Design review of a minibinder against a response regulatory domain-containing protein

The target is a response regulatory domain-containing protein, with this sequence: MTTVLVADDDADIRDLVAFKLEQAGLEVITVGDGQAAVETARAHHPTLAVLDVSMPGLSGIDVCRMLRAEPGTADMLIIMLTARVQEQDVEGGFSAGADDYVTKPFSPRELVSRIQALLSRARA

The starting minibinder is: MTNRERFKLMTARDLEREVLRIFYYTKGKASGVEQILEILQFLVENYPDDRKVYQAMYDHISMKLEEAKAREAAENQ

All structures and binding effects here are computed rather than measured, so they may be mistaken.

Next to the starting design, the binder variant E16->D is predicted to bind the target far worse. E16, on the binder's second helix, forms salt bridges with target K20 and R109, hydrogen bonds to target S107 and the backbone of R109, and rests against S107 and P108. Aspartate keeps the charge but is a methylene shorter, and the variant has no reliable bound pose. Reach therefore seems to matter along with charge. The starting design remains the parent, the best so far and the base for the next swap.

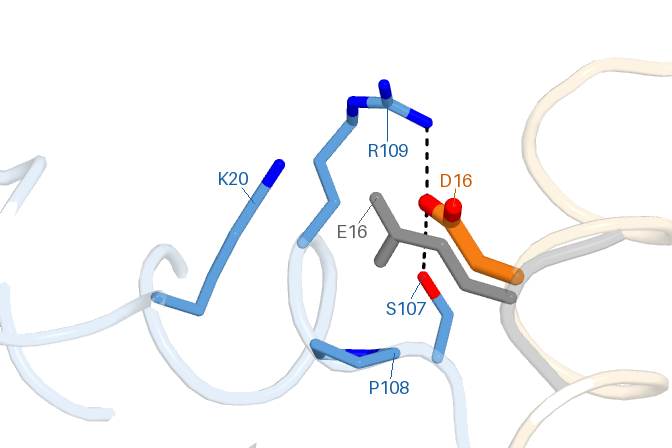
Binder E16->D beside target K20, S107, P108 and R109, with the old side chain gray, the new one orange and target residues blue. In every panel, a dashed line is a polar contact in that particular model; only those that persist from model to model count as bonds in the text.

In the presence of E16->W, predicted binding appears greatly diminished. Tryptophan is bulky and has no negative charge to offer target K20 and R109, and the complex cannot be placed with confidence. Lost charge pairing and crowding are both plausible causes.

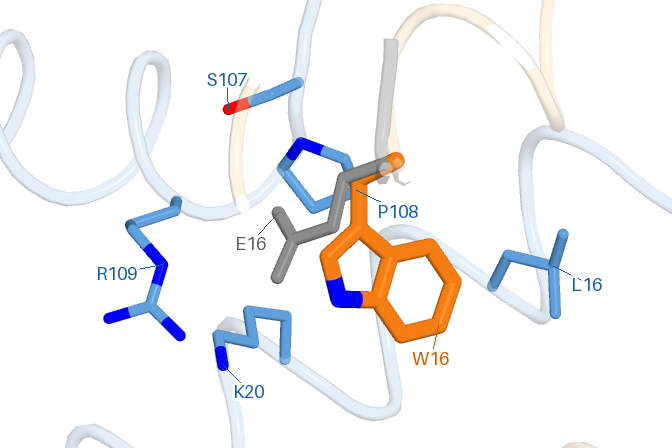
Binder E16->W, laid onto the earlier design's pose, near target L16, K20, S107, P108 and R109.

In a word, the prediction for R13->A + L40->F is worse. In the parent, binder R13 lies against target E110, while binder L40, on the third helix, has no lasting contact with the target. The variant yields no dependable pose. A larger residue at position 40 might disturb the binder's own packing, but the effects of the swaps cannot be separated, and neither is kept.

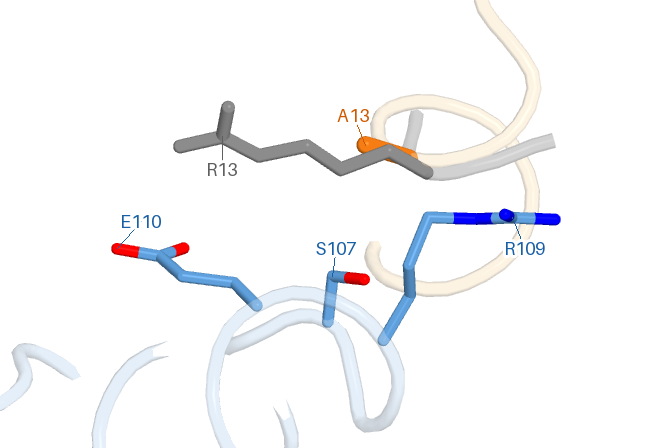
Binder R13->A with target S107, R109 and E110.

Relative to the parent, R13->S is predicted to bind better. Serine sits against target E110 as arginine did, so the contacts do not explain the gain. They do suggest that a long, positive side chain is unnecessary here, despite the acidic neighbor. This design becomes the parent.

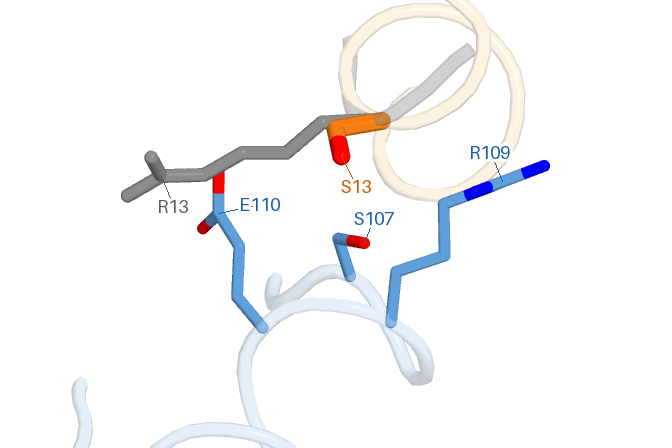
Binder R13->S with target S107, R109 and E110.

The E16->F variant is modelled as a far worse binder than the new parent. Phenylalanine's ring can reproduce neither the salt bridges to target K20 and R109 nor the hydrogen bond to target S107, and no trustworthy pose emerges. This polar site appears poorly suited to an aromatic side chain.

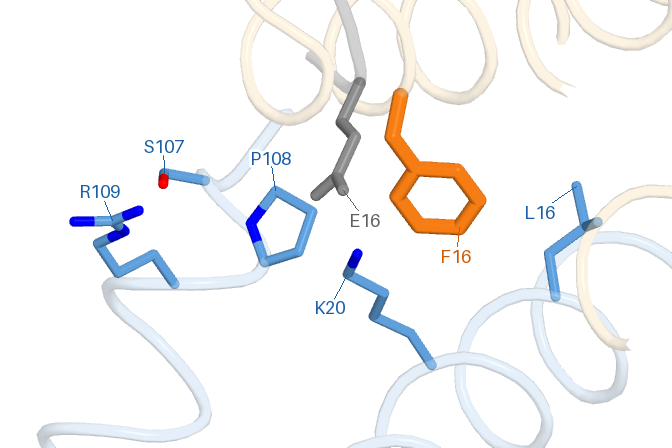
Binder E16->F near target L16, K20, S107, P108 and R109.

Next to the parent, the A12->L variant is expected to bind worse. Binder A12, on the second helix, touches target R109, and leucine does too. Elsewhere, binder Y24 gains contact with target F106, but binder Y54 loses its hydrogen bond to target R109. A larger side chain at position 12 may unsettle the way the binder holds that arginine, so alanine stays.

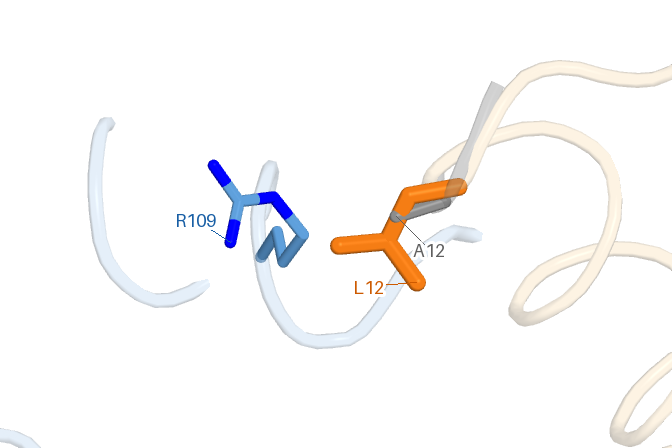
Binder A12->L beside target R109.

With A12->E + Y54->F, computed binding appears diminished. The new glutamate forms a salt bridge with target R109, and binder S13 and R17 pick up contacts with target S107. However, removing the hydroxyl from binder Y54, on the fourth helix, ends its hydrogen bond to R109 and leaves the ring without a stable partner on the target. Binder E16 also loses its packing against R109 and its hydrogen bond to that residue's backbone. The added charge pair apparently fails to offset these losses, though neither swap can be blamed alone.

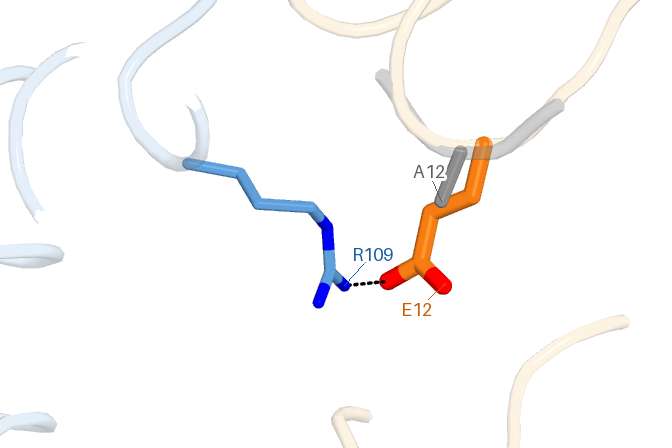
Binder A12->E beside target R109.

The one-word forecast for Y24->T is worse. Binder Y24, on the second helix, lies against target I13, K104 and P105, whereas threonine only grazes I13. Binder L20 and F23 lose their contacts with target I13 as well. Threonine is probably too small to cover this patch, where isoleucine, proline and the stem of a lysine offer a largely nonpolar surface.

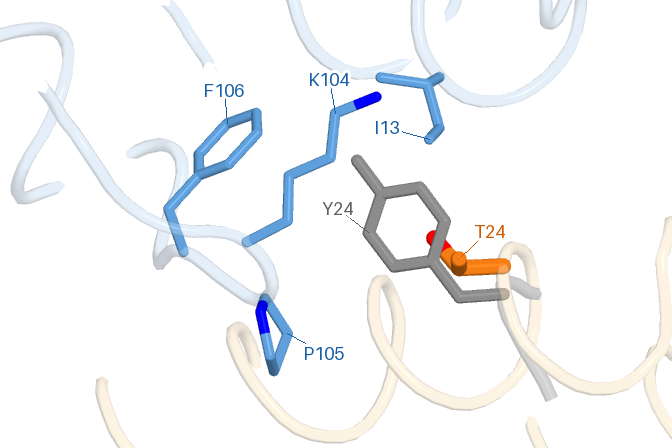
Binder Y24->T with target I13, K104, P105 and F106.

Relative to the parent, E16->T is predicted to bind far worse. Threonine can form hydrogen bonds, but it is short and uncharged, and the variant has no convincing bound arrangement. A hydroxyl seems a poor substitute for a carboxylate that reaches both K20 and R109 on the target.

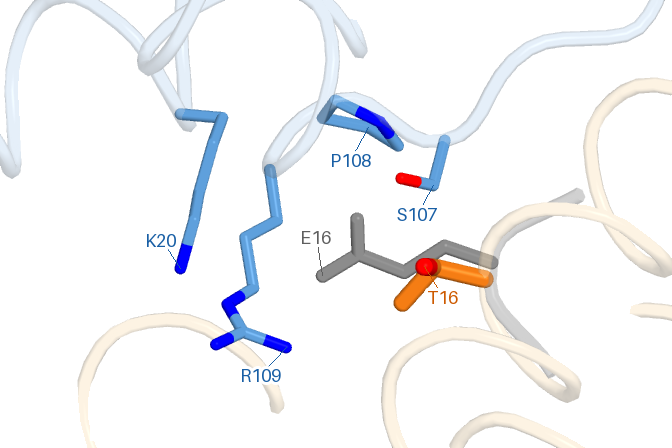
Binder E16->T near target K20, S107, P108 and R109.

The Y24->I variant is modelled as about as good a binder as the parent. Isoleucine retains tyrosine's contacts with target I13, K104 and P105, suggesting that the patch does not require an aromatic ring. Binder Y54 gains contact with target K20, while binder L20 and F23 lose target I13 and binder I61 loses target L16. These changes may roughly cancel, and the parent keeps Y24.

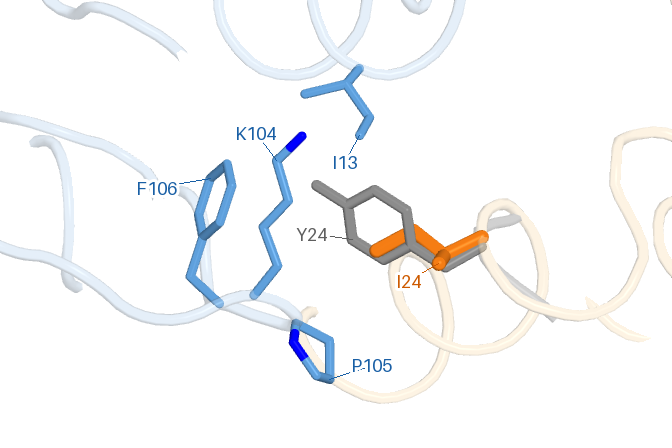
Binder Y24->I with target I13, K104, P105 and F106.

Next to the parent, the I36->M + I61->F variant is predicted to bind better. On the binder's fourth helix, I61 touches target L16, and the larger phenylalanine extends to target D12 as well. Binder position 36, on the third helix, makes no sustained target contact before or after.

The surrounding interface also shifts. Binder L20 trades target I13 for L16, binder F23 trades target L16 for D10, binder H60 gains a hydrogen bond to target D12, and binder M57 loses target K20. Fuller packing by F61 is a plausible reason for the gain, but an effect of M36 within the binder cannot be excluded. Both swaps join R13->S in the parent.

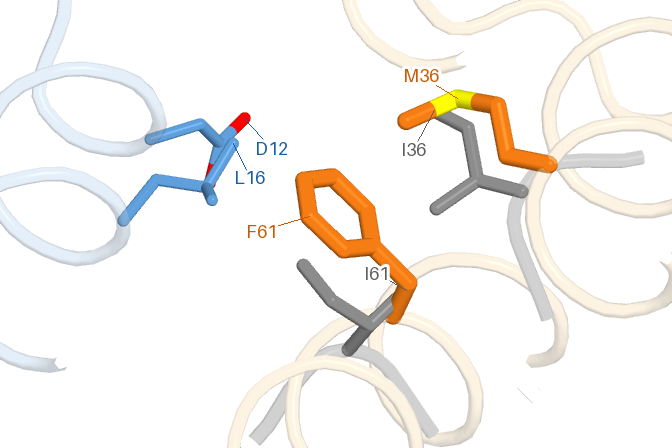
Binder I36->M + I61->F, shown with target D12 and L16.

In the presence of S13->N + R17->V, modelled binding drops sharply. In this parent, binder S13 only brushes target S107 and R109, while binder R17, a helical turn away, lies against target P105 and F106 and forms a salt bridge with E110. The variant cannot be positioned reliably. Valine lacks arginine's length and charge, which makes it the likelier cause, but no design tests it alone.

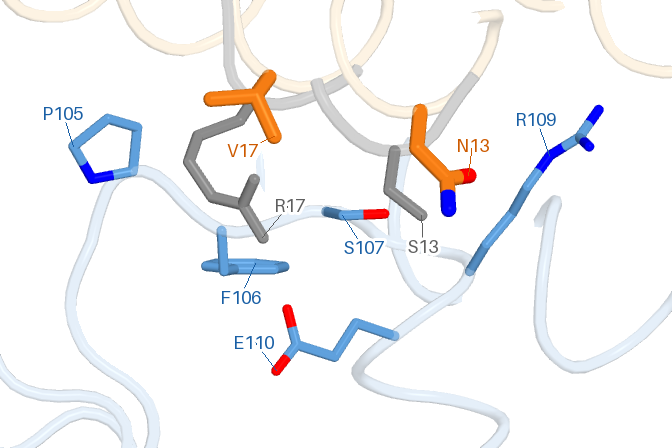
Binder S13->N + R17->V with target P105, F106, S107, R109 and E110.

Summed up briefly, the prediction for E16->F on the current parent is far worse. The parent's glutamate still ties together target K20, S107 and R109, and phenylalanine again leaves the pose uncertain. The swaps at binder positions 36 and 61 do not appear to make that polar network dispensable.

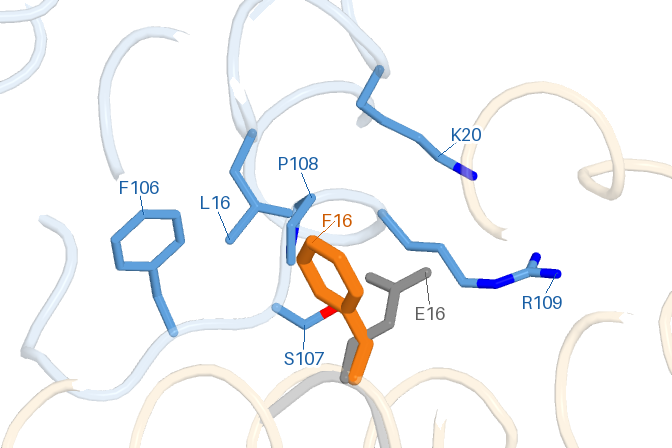
Binder E16->F, laid onto the earlier design's pose, near target L16, K20, F106, S107, P108 and R109.

Relative to the parent, R21->Y is expected to bind far worse. Binder R21, on the second helix, simply rests against target P105, yet the tyrosine variant has no credible pose. That modest contact does not account for so large a drop. A rigid ring may fit poorly where a flexible arginine can adjust.

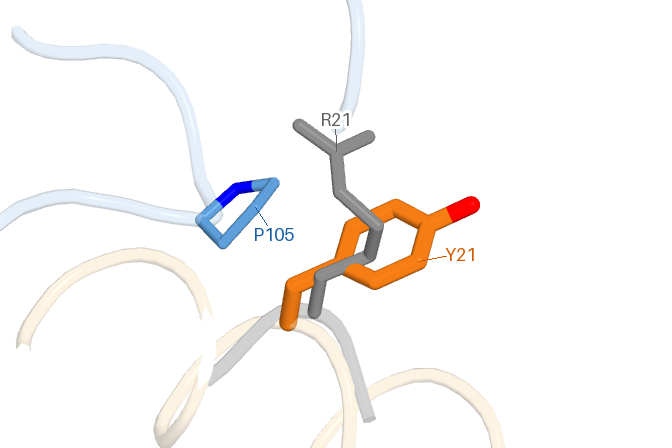
Binder R21->Y beside target P105.

The F23->A variant is computed to be a better binder than the parent. Binder F23, on the second helix, presses against target D10, D12 and I13, while alanine only skims these and target L16. Its neighbors on the binder gain nonpolar contacts: V19 with target L16, L20 with target I13, and Y24 with target F106. Binder E16 loses its packing against target R109, and binder H60 its hydrogen bond to target D12. Removing a bulky hydrophobic ring from beside acidic residues may let the rest of the helix seat better. The swap is carried forward.

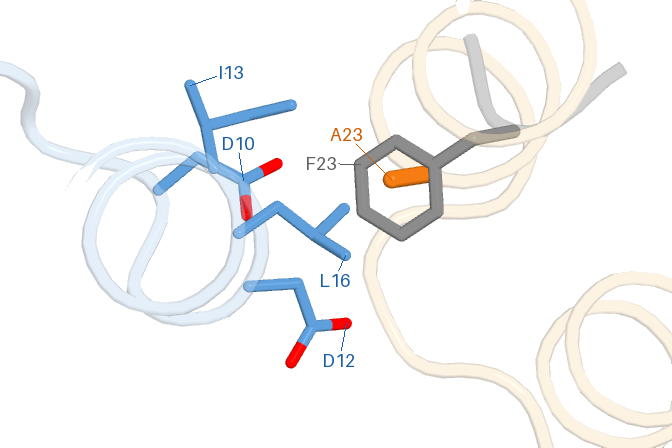
Binder F23->A with target D10, D12, I13 and L16.

With Y24->I on this parent, predicted binding appears enhanced. Here tyrosine hydrogen bonds to target D8 and touches target I13, K104, P105 and F106. Isoleucine gives up D8 and F106 but holds the rest. Meanwhile binder E16 regains its packing against target R109, binder L20 reaches target P105, and binder Y54 meets target K20.

The same swap was neutral before the binder carried A23, M36 and F61, so its value seems to depend on its surroundings. This time it costs no neighboring contacts with target I13 or L16, which may explain the difference. This design becomes the parent.

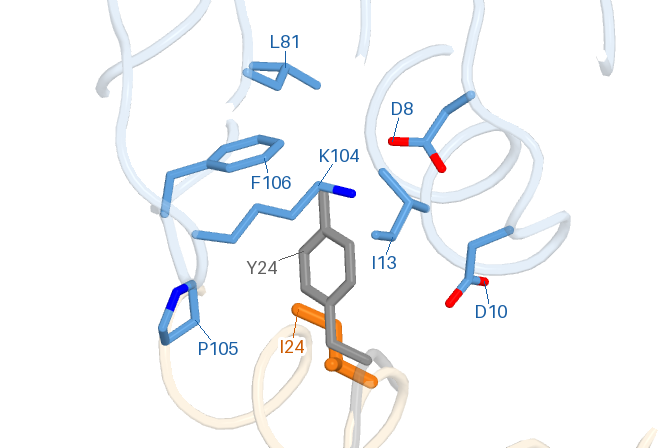
Binder Y24->I with target D8, D10, I13, L81, K104, P105 and F106.

In a word, R21->V is predicted to be worse. Valine still touches target P105, binder S13 and R17 gain contacts with target S107, and binder A23 settles against target D12. However, binder E16 loses both its hydrogen bond and its packing with S107, and binder L20 loses target L16. The swap may shift the helix at the expense of more useful contacts, and R21 is retained.

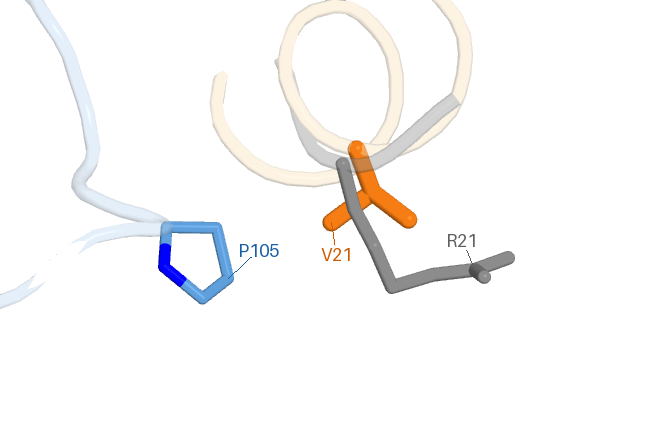
Binder R21->V beside target P105.

The best design overall carries R13->S + F23->A + Y24->I + I36->M + I61->F. It is predicted to bind far better than the start, with a confidently modelled interface. Its sequence is: MTNRERFKLMTASDLEREVLRIAIYTKGKASGVEQMLEILQFLVENYPDDRKVYQAMYDHFSMKLEEAKAREAAENQ

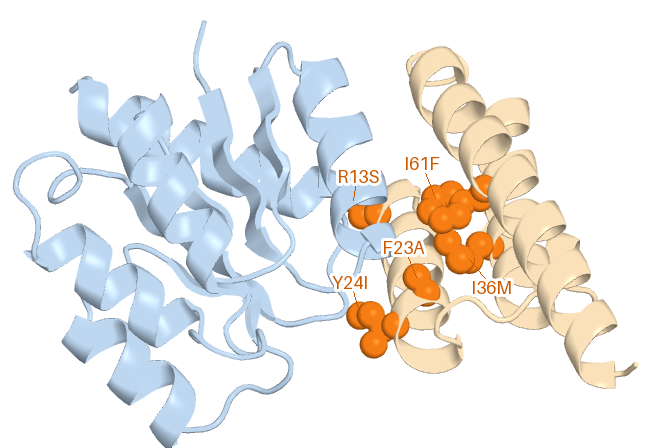
The whole final complex, with the target pale blue, the binder pale orange and the side chains that differ from the start as orange spheres.

Above all, the predictions favor glutamate at binder position 16, where its length and charge suit target K20, S107 and R109. Aspartate, threonine, phenylalanine and tryptophan all fare far worse. Binder D50 and Y54 also hold target R109, and the favored neighbors are small, with alanine at 12 and serine at 13. Arginine is preferred to tyrosine or valine at binder position 21, against target P105. It also looks worth keeping at 17, where it pairs with target E110, although the evidence for R17 and Y54 comes only from paired swaps.

Across target I13, L16, P105 and F106, the predictions favor compact nonpolar side chains on the binder's second helix: V19, L20 and I24, with alanine at 23. Phenylalanine at binder position 61, tested only together with M36, lies against target D12 and L16. The rest of the modelled interface, like binder V19, L20 and D50, is untested by swaps. Binder V53, A56, M57 and H60 cover target F19, binder H60 hydrogen bonds to target D15, and binder K64 pairs with target D12 and D15. The predictions argue against bulk at binder positions 12 and 23, a small polar residue at 24, and new contacts that come at the cost of the hydrogen bonds made by E16.